The target is nitrate reductase from Paenibacillus, possibly just one domain of it.

Target sequence: MKIMDRDEVRQDLELVRTLNLPESCIAAGYVRNLVWDVLHGYDQVTPLNDIDVIYYDSADISEERDKLLTIRLNTIDRKNCWSVKNQARMHLRNKVEPYESTKDAMSCWPETATAVGLYLDEEDRVQFISPYGLDDLFQLKIRQSPRYMDTTYFIKRVTEKQWLARWPKLTLIEV

Starting nanobody, numbered sequentially along the chain: QVQLQESGGGLVQAGGSLRLSCAASGNIFELEFMGWYRQAPGKEREFVAAINYDGSTNYADSVKGRFTISRDNAKNTVYLQMNSLKPEDTAVYYCASIIFGYWGQGTQVTVSS

The two are predicted to dock like this:
Amino acid sequence: MKIMDRDEVRQDLELVRTLNLPESCIAAGYVRNLVWDVLHGYDQVTPLNDIDVIYYDSADISEERDKLLTIRLNTIDRKNCWSVKNQARMHLRNKVEPYESTKDAMSCWPETATAVGLYLDEEDRVQFISPYGLDDLFQLKIRQSPRYMDTTYFIKRVTEKQWLARWPKLTLIEV
Amino acid sequence: QVQLQESGGGLVQAGGSLRLSCAASGNIFELEFMGWYRQAPGKEREFVAAINYDGSTNYADSVKGRFTISRDNAKNTVYLQMNSLKPEDTAVYYCASIIFGYWGQGTQVTVSS
Repeated sequence: MKIMDRDEVRQDLELVRTLNLPESCIAAGYVRNLVWDVLHGYDQVTPLNDIDVIYYDSADISEERDKLLTIRLNTIDRKNCWSVKNQARMHLRNKVEPYESTKDAMSCWPETATAVGLYLDEEDRVQFISPYGLDDLFQLKIRQSPRYMDTTYFIKRVTEKQWLARWPKLTLIEV
Repeated sequence: QVQLQESGGGLVQAGGSLRLSCAASGNIFELEFMGWYRQAPGKEREFVAAINYDGSTNYADSVKGRFTISRDNAKNTVYLQMNSLKPEDTAVYYCASIIFGYWGQGTQVTVSS
């Protein structure tokens, strides 16, 4: 898929909005890969294992709802592998205190540049959710999120994903 | 949606300068990351430069030090100042909204030797 043929971003956002989920967005590597590919002059999108849809609904934290929504997206859009996760239940998996919002959950992700999400608002406008802003993303910085405490895993993750080889203009920021 | 209109292209001798403009309209978040691409005859379109809303910039290696991207957010206009032009810079130059894949119509830049 060529990066600059991307009316697909708006199409993807429109699809997710049909789920009518509170505080929902497409997040994680979706925006990061697009921006880093463009800034490296690549003409092809770096593949994602999953496209992550996240939302926050403390009134229904069942895992089955997430599984059904995931199946629904993967049935409608067979070219991608979608994942839907209610952040209101993720404290149980992560064995931490409950998150308070989608943005709160994102702020605990390993890298600031990965903690970025997109959604369409009620006025059909594109919006960002970015607990740490967009500067690290655009400036090609790999930075451990301030709320992510496992520096060893952060370094291991960056190394094993071979981000510096794939995107040689990136700078790994030391803690 | 986003609409982009380039201007400022033309014919220039090697070593000369040109300034391209891109008038943009649309949702401000779709204009967050803007850029310039170029396409020479018989070649694939290539990245030239990018700028975000706060003015941070990135450049292709082939133009670094010679080209400067800038923006005026009050006018929704992006600029490409091209100095020390070489015949290899001859191309159609396109303004783009990077994340969302909107393109302008392009403006021809021709650098004579």

Nothing was tested at the bench: all structures and effects on binding are a model's predictions.

The first trial combined E32D and N58S in the nanobody, and the result was a large predicted loss. The binder's Glu32, in CDR1, had rested on the target's Phe128 and Leu134. Its Asn58, in CDR2, had touched the target's Leu39 and hydrogen bonded to the backbone of Phe138. Both substitutions shortened a side chain and may have left those partners out of reach, but the variant could not be placed reliably on the target.

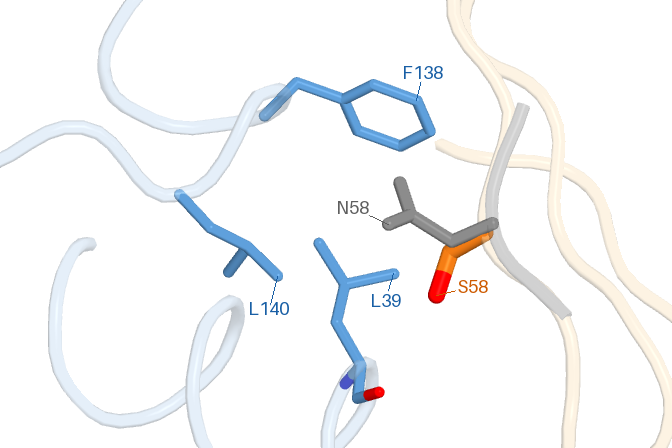
N58S is overlaid on the earlier pose near the target's Leu39, Phe138 and Leu140, with the old side chain gray, the new one orange and target residues blue. The close-ups each come from a single predicted structure, whose polar contacts are dashed; the text follows the consensus of the predictions, so the two can differ.

Trial 2 made three CDR2 substitutions, A50W, S56L and N58V, and predicted binding was much weaker. All three original residues had contacted the target's Phe138. Surrounding an aromatic ring with hydrophobic groups sounds attractive, but tryptophan needs far more room than alanine, and valine cannot make asparagine's side-chain hydrogen bond. With no dependable pose, these remained only possible explanations.

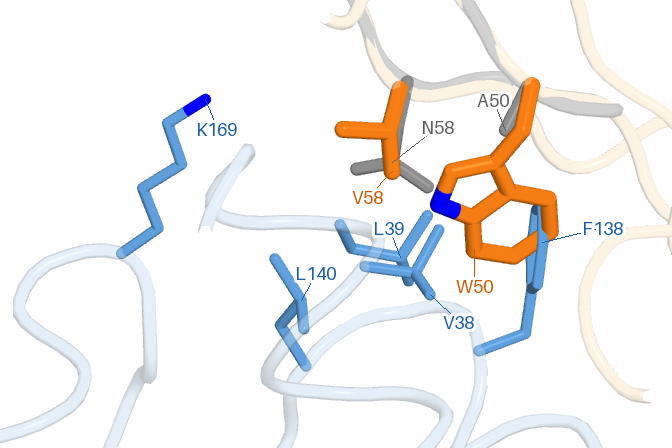
N58V and A50W are overlaid on the earlier pose near the target's Val38, Leu39 and Phe138.

Trial 3 brought F29S, N52L and D54S, a combination far superior by the score. The binder's Asp54 had sat near the target's Asp135, two negative charges together, and serine replaced that likely repulsion with a hydrogen bond. Next door, Asn52 had touched only the target's Phe138, whereas leucine also reached Leu134 and Asp135.

In CDR1, Phe29 had lain across the target's Val126, Gln127 and Phe128. Serine kept the Phe128 contact and hydrogen bonded to Gln127. The binder also gained a hydrogen bond from Asn27 to the target's Val126 backbone and a salt bridge from Asp61 to the target's Lys169, while Trp103 lost its hydrogen bond to the target's Met4. No one substitution could take the credit, and all three passed into the parent sequence, the best design so far.

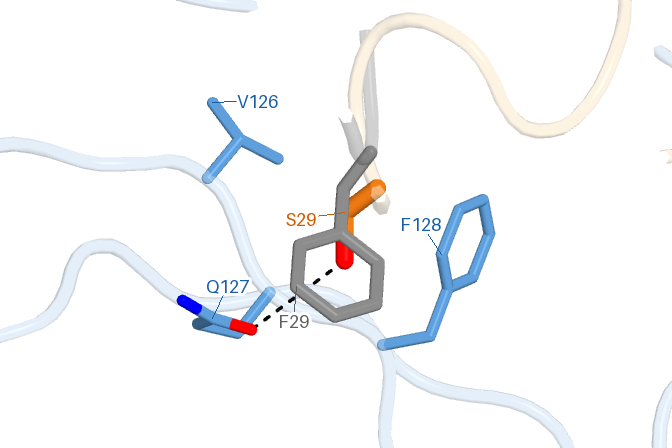
F29S is shown beside the target's Val126, Gln127 and Phe128.

In trial 4, F33Y with I99V was predicted to be very harmful. The binder's Phe33 had packed against the target's Val35 and Phe138, and its Ile99, in CDR3, against Leu34 and Val35. In the variant the pose shifted: tyrosine traded Val35 for Leu39, valine traded Leu34 for Phe138, and the binder's Ala50 lost Phe138. An added hydroxyl and a missing carbon are modest changes, so this hydrophobic, helical surface may demand a close fit.

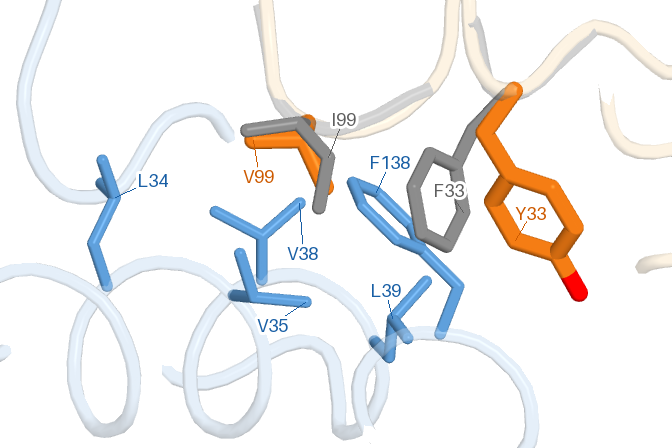
I99V and F33Y are shown near the target's Leu34, Val35, Leu39 and Phe138, with the old binder overlaid on the new pose.

Trial 5 tested F33G, S56A and G101A, and gave a large predicted loss. Without its ring, binder position 33 lost the target's Val35 and only grazed Phe138. Ala56 lay against the target's Asp135 and Gln139, where serine had met Phe138. Ala101 packed against the target's Ile3 and Arg6, where glycine had merely brushed Met4 and Arg6. The pose moved, and these new contacts probably could not make up for the missing aromatic group.

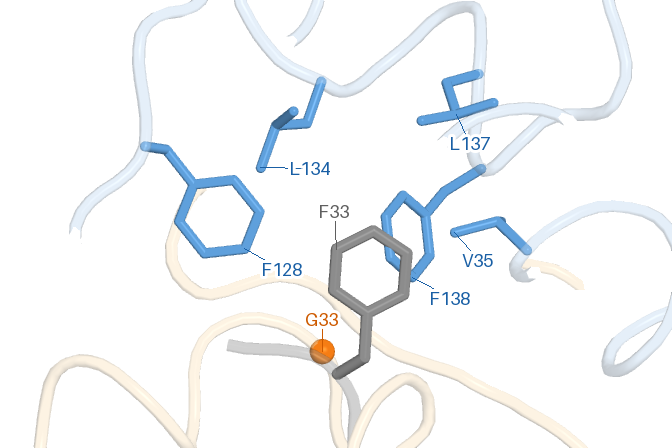
F33G is shown among the target's Val35, Phe128, Leu134 and Phe138.

Trial 6 put together F33Y, I51V and I99G, and was far inferior by the score. No trustworthy complex emerged. The binder's Ile51 had hardly met the target, so suspicion fell on the other two substitutions: glycine removed the side chain covering the target's Leu34 and Val35, while tyrosine again brought a polar group to a greasy patch.

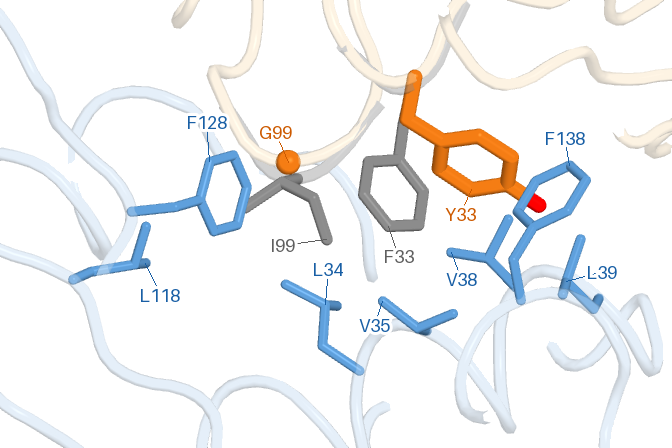
I99G and F33Y are overlaid on the earlier pose near the target's Leu34, Val35 and Phe138.

With L52S and S54D in trial 7, predicted binding was much weaker. The binder's Leu52 had covered the target's Leu134, Asp135 and Phe138, and Ser54 had hydrogen bonded to Asp135. The nanobody now took a different pose, in which neither position held a steady contact. Either the lost packing or the return of an acid beside the target's Asp135 could have been responsible.

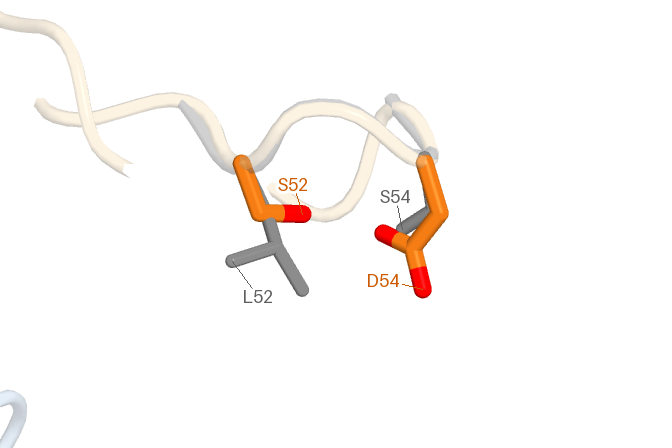
L52S and S54D are shown with the old binder overlaid on the new pose, with no target residue near enough to draw.

Trial 8 introduced T57I, S97E and G101T, which together were predicted to be very harmful. All three binder positions had been peripheral, with Thr57 skimming the target's Phe138, Ser97 its Met4, and Gly101 its Met4 and Arg6. Those faint contacts did not explain the outcome, and the variant's placement was uncertain. Larger residues at the base of CDR3 may have disturbed the loop's shape.

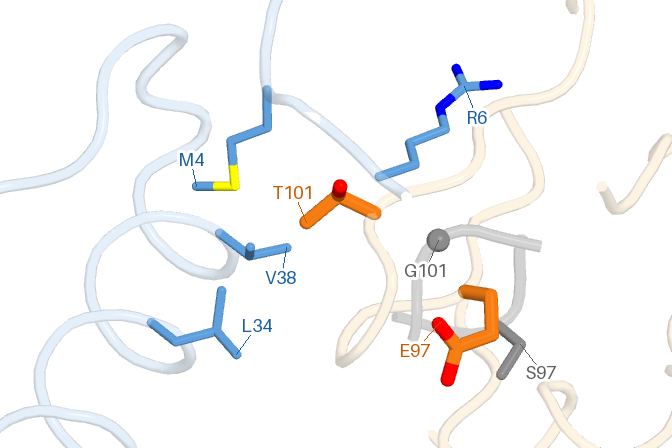
G101T and S97E are shown near the target's Met4, Arg6, Leu34 and Val38.

Trial 9 paired S54R with S97N, for a clear predicted loss. One might expect arginine to form a salt bridge with the target's Asp135, but it found no lasting partner, and serine's hydrogen bond was gone. Asn97 made no stable contact either, and the binder's Asn27 and Ser29 lost contacts with the target's Val126 and Phe128. An opposite charge helps only if the geometry lets it pair.

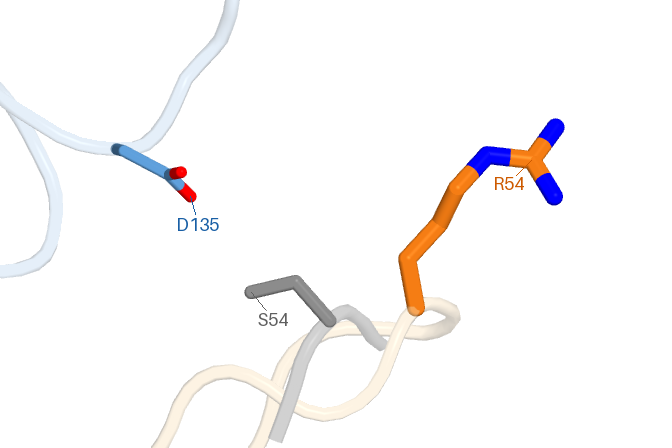
S54R is shown with the target's Asp135.

Trial 10 combined E30Y with L52S, and predicted binding was clearly stronger. The binder's Glu30 had formed a salt bridge with the target's Arg10. Tyrosine gave that up and packed against both Arg10 and Val126, a plausible fit because an aromatic ring can lie along an arginine while covering a hydrophobic neighbor. CDR1 adjusted around it: Asn27 moved its hydrogen bond to the target's Asp124 backbone, and Ser29 left the target's Phe128 for Arg125 and Val126.

Ser52 kept only the Phe138 contact. Since L52S was tolerated here, S54D became the likelier cause of the loss in trial 7, although neither was tested alone. Both E30Y and L52S entered the parent sequence.

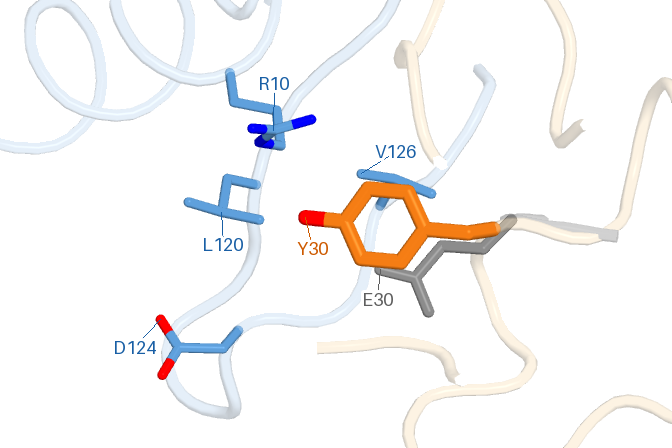
E30Y is shown among the target's Arg10, Leu120, Asp124 and Val126.

In trial 11, S29L, T57I and S97D produced a large predicted loss. The binder's Ser29 had nestled against the target's Arg125 and Val126, hydrogen bonding to the Val126 backbone. Leucine offers bulk and no hydroxyl, which may suit that strand poorly. But no convincing pose was found, and T57I and an acid at position 97 had also appeared in trial 8, so the cause stayed open.

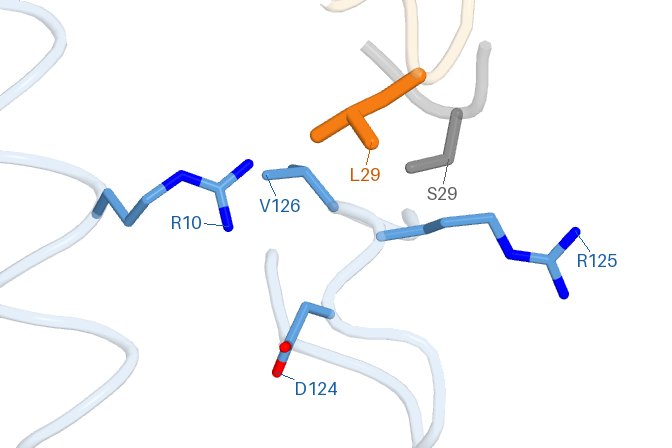
S29L is shown near the target's Asp124, Arg125 and Val126.

Trial 12 made Y30V and I98A, and the variant was far inferior by the score. The binder's Tyr30 had spanned the target's Arg10 and Val126, whereas valine held neither. Ala98 still touched the target's Val38, as isoleucine had. The binder also lost hydrogen bonds from Asn27 to the target's Asp124 and from the Phe100 backbone to the target's Arg10. This suggested that position 30 needed reach as well as hydrophobicity, though the smaller residue at 98 may have contributed.

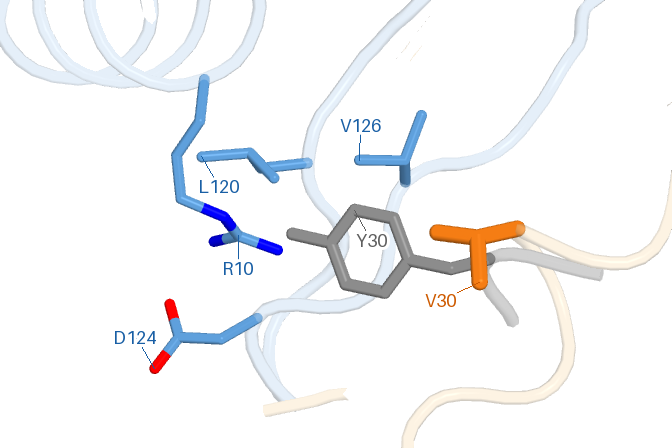
Y30V is shown near the target's Arg10, Leu120 and Val126.

Trial 13 used S29L, Y30L and S56K, and was predicted to be very harmful. The binder's Ser56 had touched the target's Phe138 and hydrogen bonded to Gln139, a spot that long, charged lysine might not fit. Meanwhile CDR1 lost both the hydroxyl by the target's Val126 and the ring by its Arg10. The model could not settle on a pose, so the new contacts were unknown.

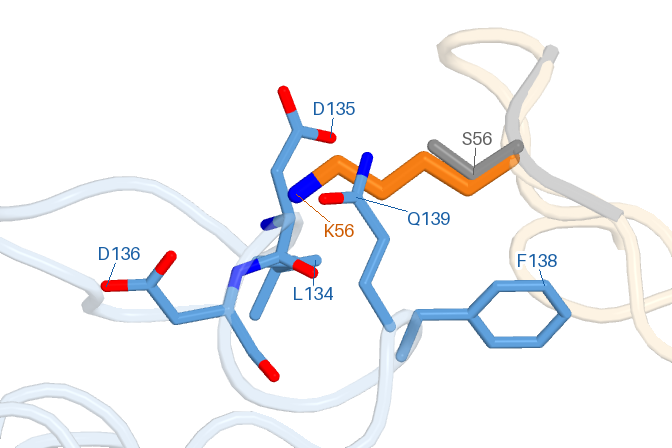
S56K is overlaid on the earlier pose near the target's Asp135, Phe138 and Gln139.

For S29P, A50I and S52R in trial 14, predicted binding was much weaker. Again the binder's position was unresolved. Proline has no hydrogen bond donor and restricts the backbone, which could have upset the fit of CDR1 against the target's Val126. The binder's Ala50 and Ser52 had both sat against the target's Phe138, where the larger replacements may have caused crowding.

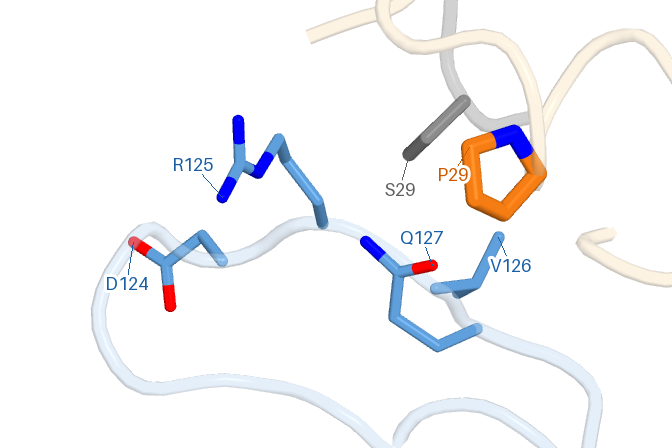
S29P is overlaid on the earlier pose near the target's Arg125, Val126 and Gln127.

Trial 15 added three acids through Y30E, S52D and S54D, and the outcome was a large predicted loss. There was no reliable structure to inspect. Glutamate at 30 had worked in earlier designs, though it meant giving up the ring against the target's Arg10. The two aspartates were more suspect, since they put negative charge into the loop facing the target's Asp135 and removed Ser54's bond to it.

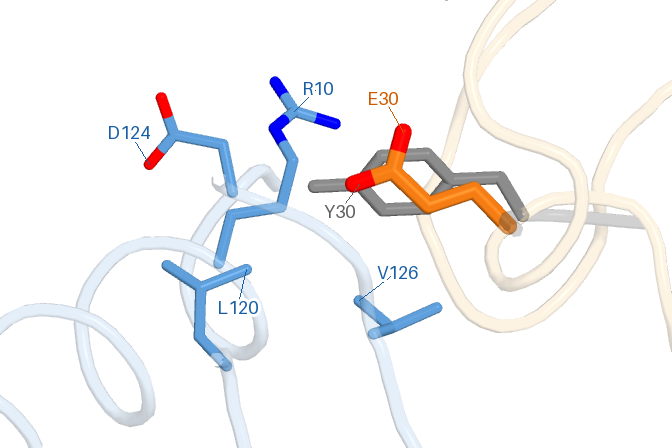
Y30E is overlaid on the earlier pose near the target's Arg10, Asp124 and Val126.

In trial 16, N27D with S56N was predicted to be harmless, with essentially no change. The binder's Asn27 had hydrogen bonded to the target's Asp124 backbone, and aspartate instead rested against Arg125. Asn56 kept serine's contacts with the target's Phe138 and Gln139 and added a hydrogen bond to Asp135. The two effects may have canceled, or both may have been small. The parent sequence stayed as it was.

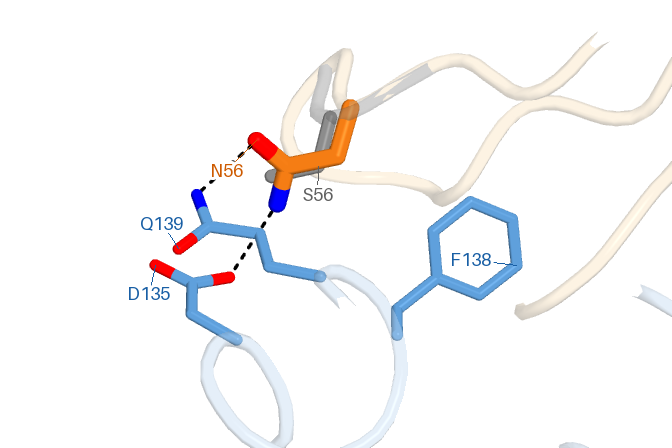
S56N is shown beside the target's Asp135, Phe138 and Gln139.

Trial 17 tried S29W, N58M and G101T, and came out far inferior by the score, with no credible pose. Tryptophan put a large ring where the binder's Ser29 had bonded to the target's Val126. Methionine could not reproduce Asn58's hydrogen bond to the target's Phe138 backbone, and threonine added a branch where Gly101 had lightly touched the target's Met4, Arg6 and Arg10. Any of these could have mattered.

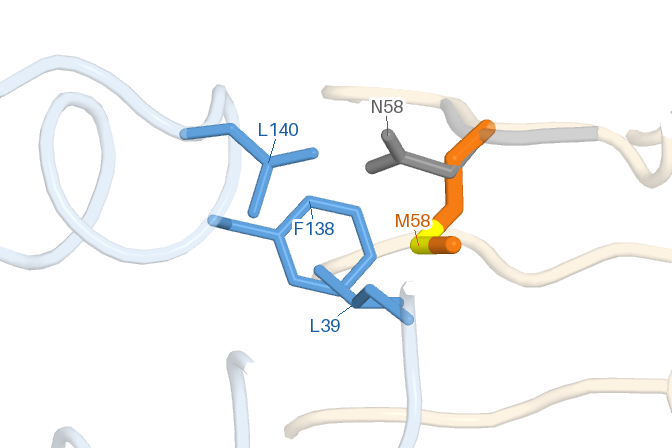
N58M is overlaid on the earlier pose near the target's Leu39, Phe138 and Leu140.

The best design overall was the one from trial 10, carrying F29S, E30Y, N52S and D54S relative to the start. Its predicted binding was much stronger than the starting nanobody's, and its interface was modeled with confidence.

Final sequence: QVQLQESGGGLVQAGGSLRLSCAASGNISYLEFMGWYRQAPGKEREFVAAISYSGSTNYADSVKGRFTISRDNAKNTVYLQMNSLKPEDTAVYYCASIIFGYWGQGTQVTVSS

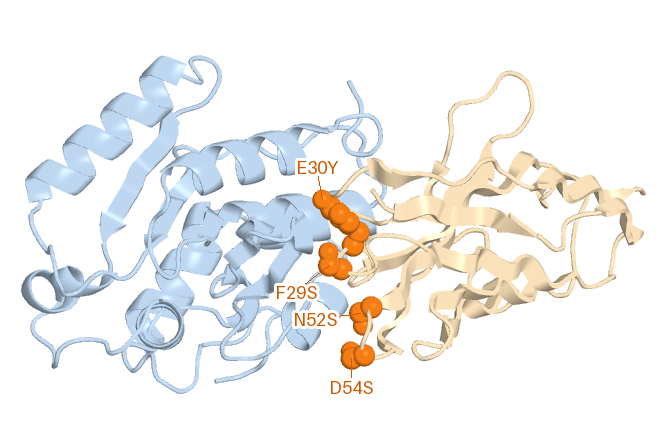
The whole final complex shows the target in pale blue and the binder in pale orange, with side chains that differ from the start as orange spheres.

So what does this target want? Bearing in mind that substitutions always came in groups, the predictions favor a closely fitted hydrophobic center. The binder's Phe33 covered the target's Val35, Phe128, Leu134 and Phe138, while Ile98, Ile99 and Phe100 met Val38, Leu34, Val35, Val9 and Val126. Variants that trimmed this center or gave Phe33 a hydroxyl all brought predicted losses.

Around the target's Phe138 and Asp135, the predictions favor compact, uncharged binder residues: alanine at 50, serine or leucine at 52, serine at 54, serine or asparagine at 56, and asparagine at 58 for its bond to the target's backbone. In CDR1 they favor serine at 29 against the target's Val126 strand and tyrosine at 30 reaching Arg10, with Glu32 retained. They argue against charge at 52 or 54, especially an acid beside the target's Asp135, against bulk at 29 or 50, and against enlarging Ser97 or Gly101 at the base of CDR3.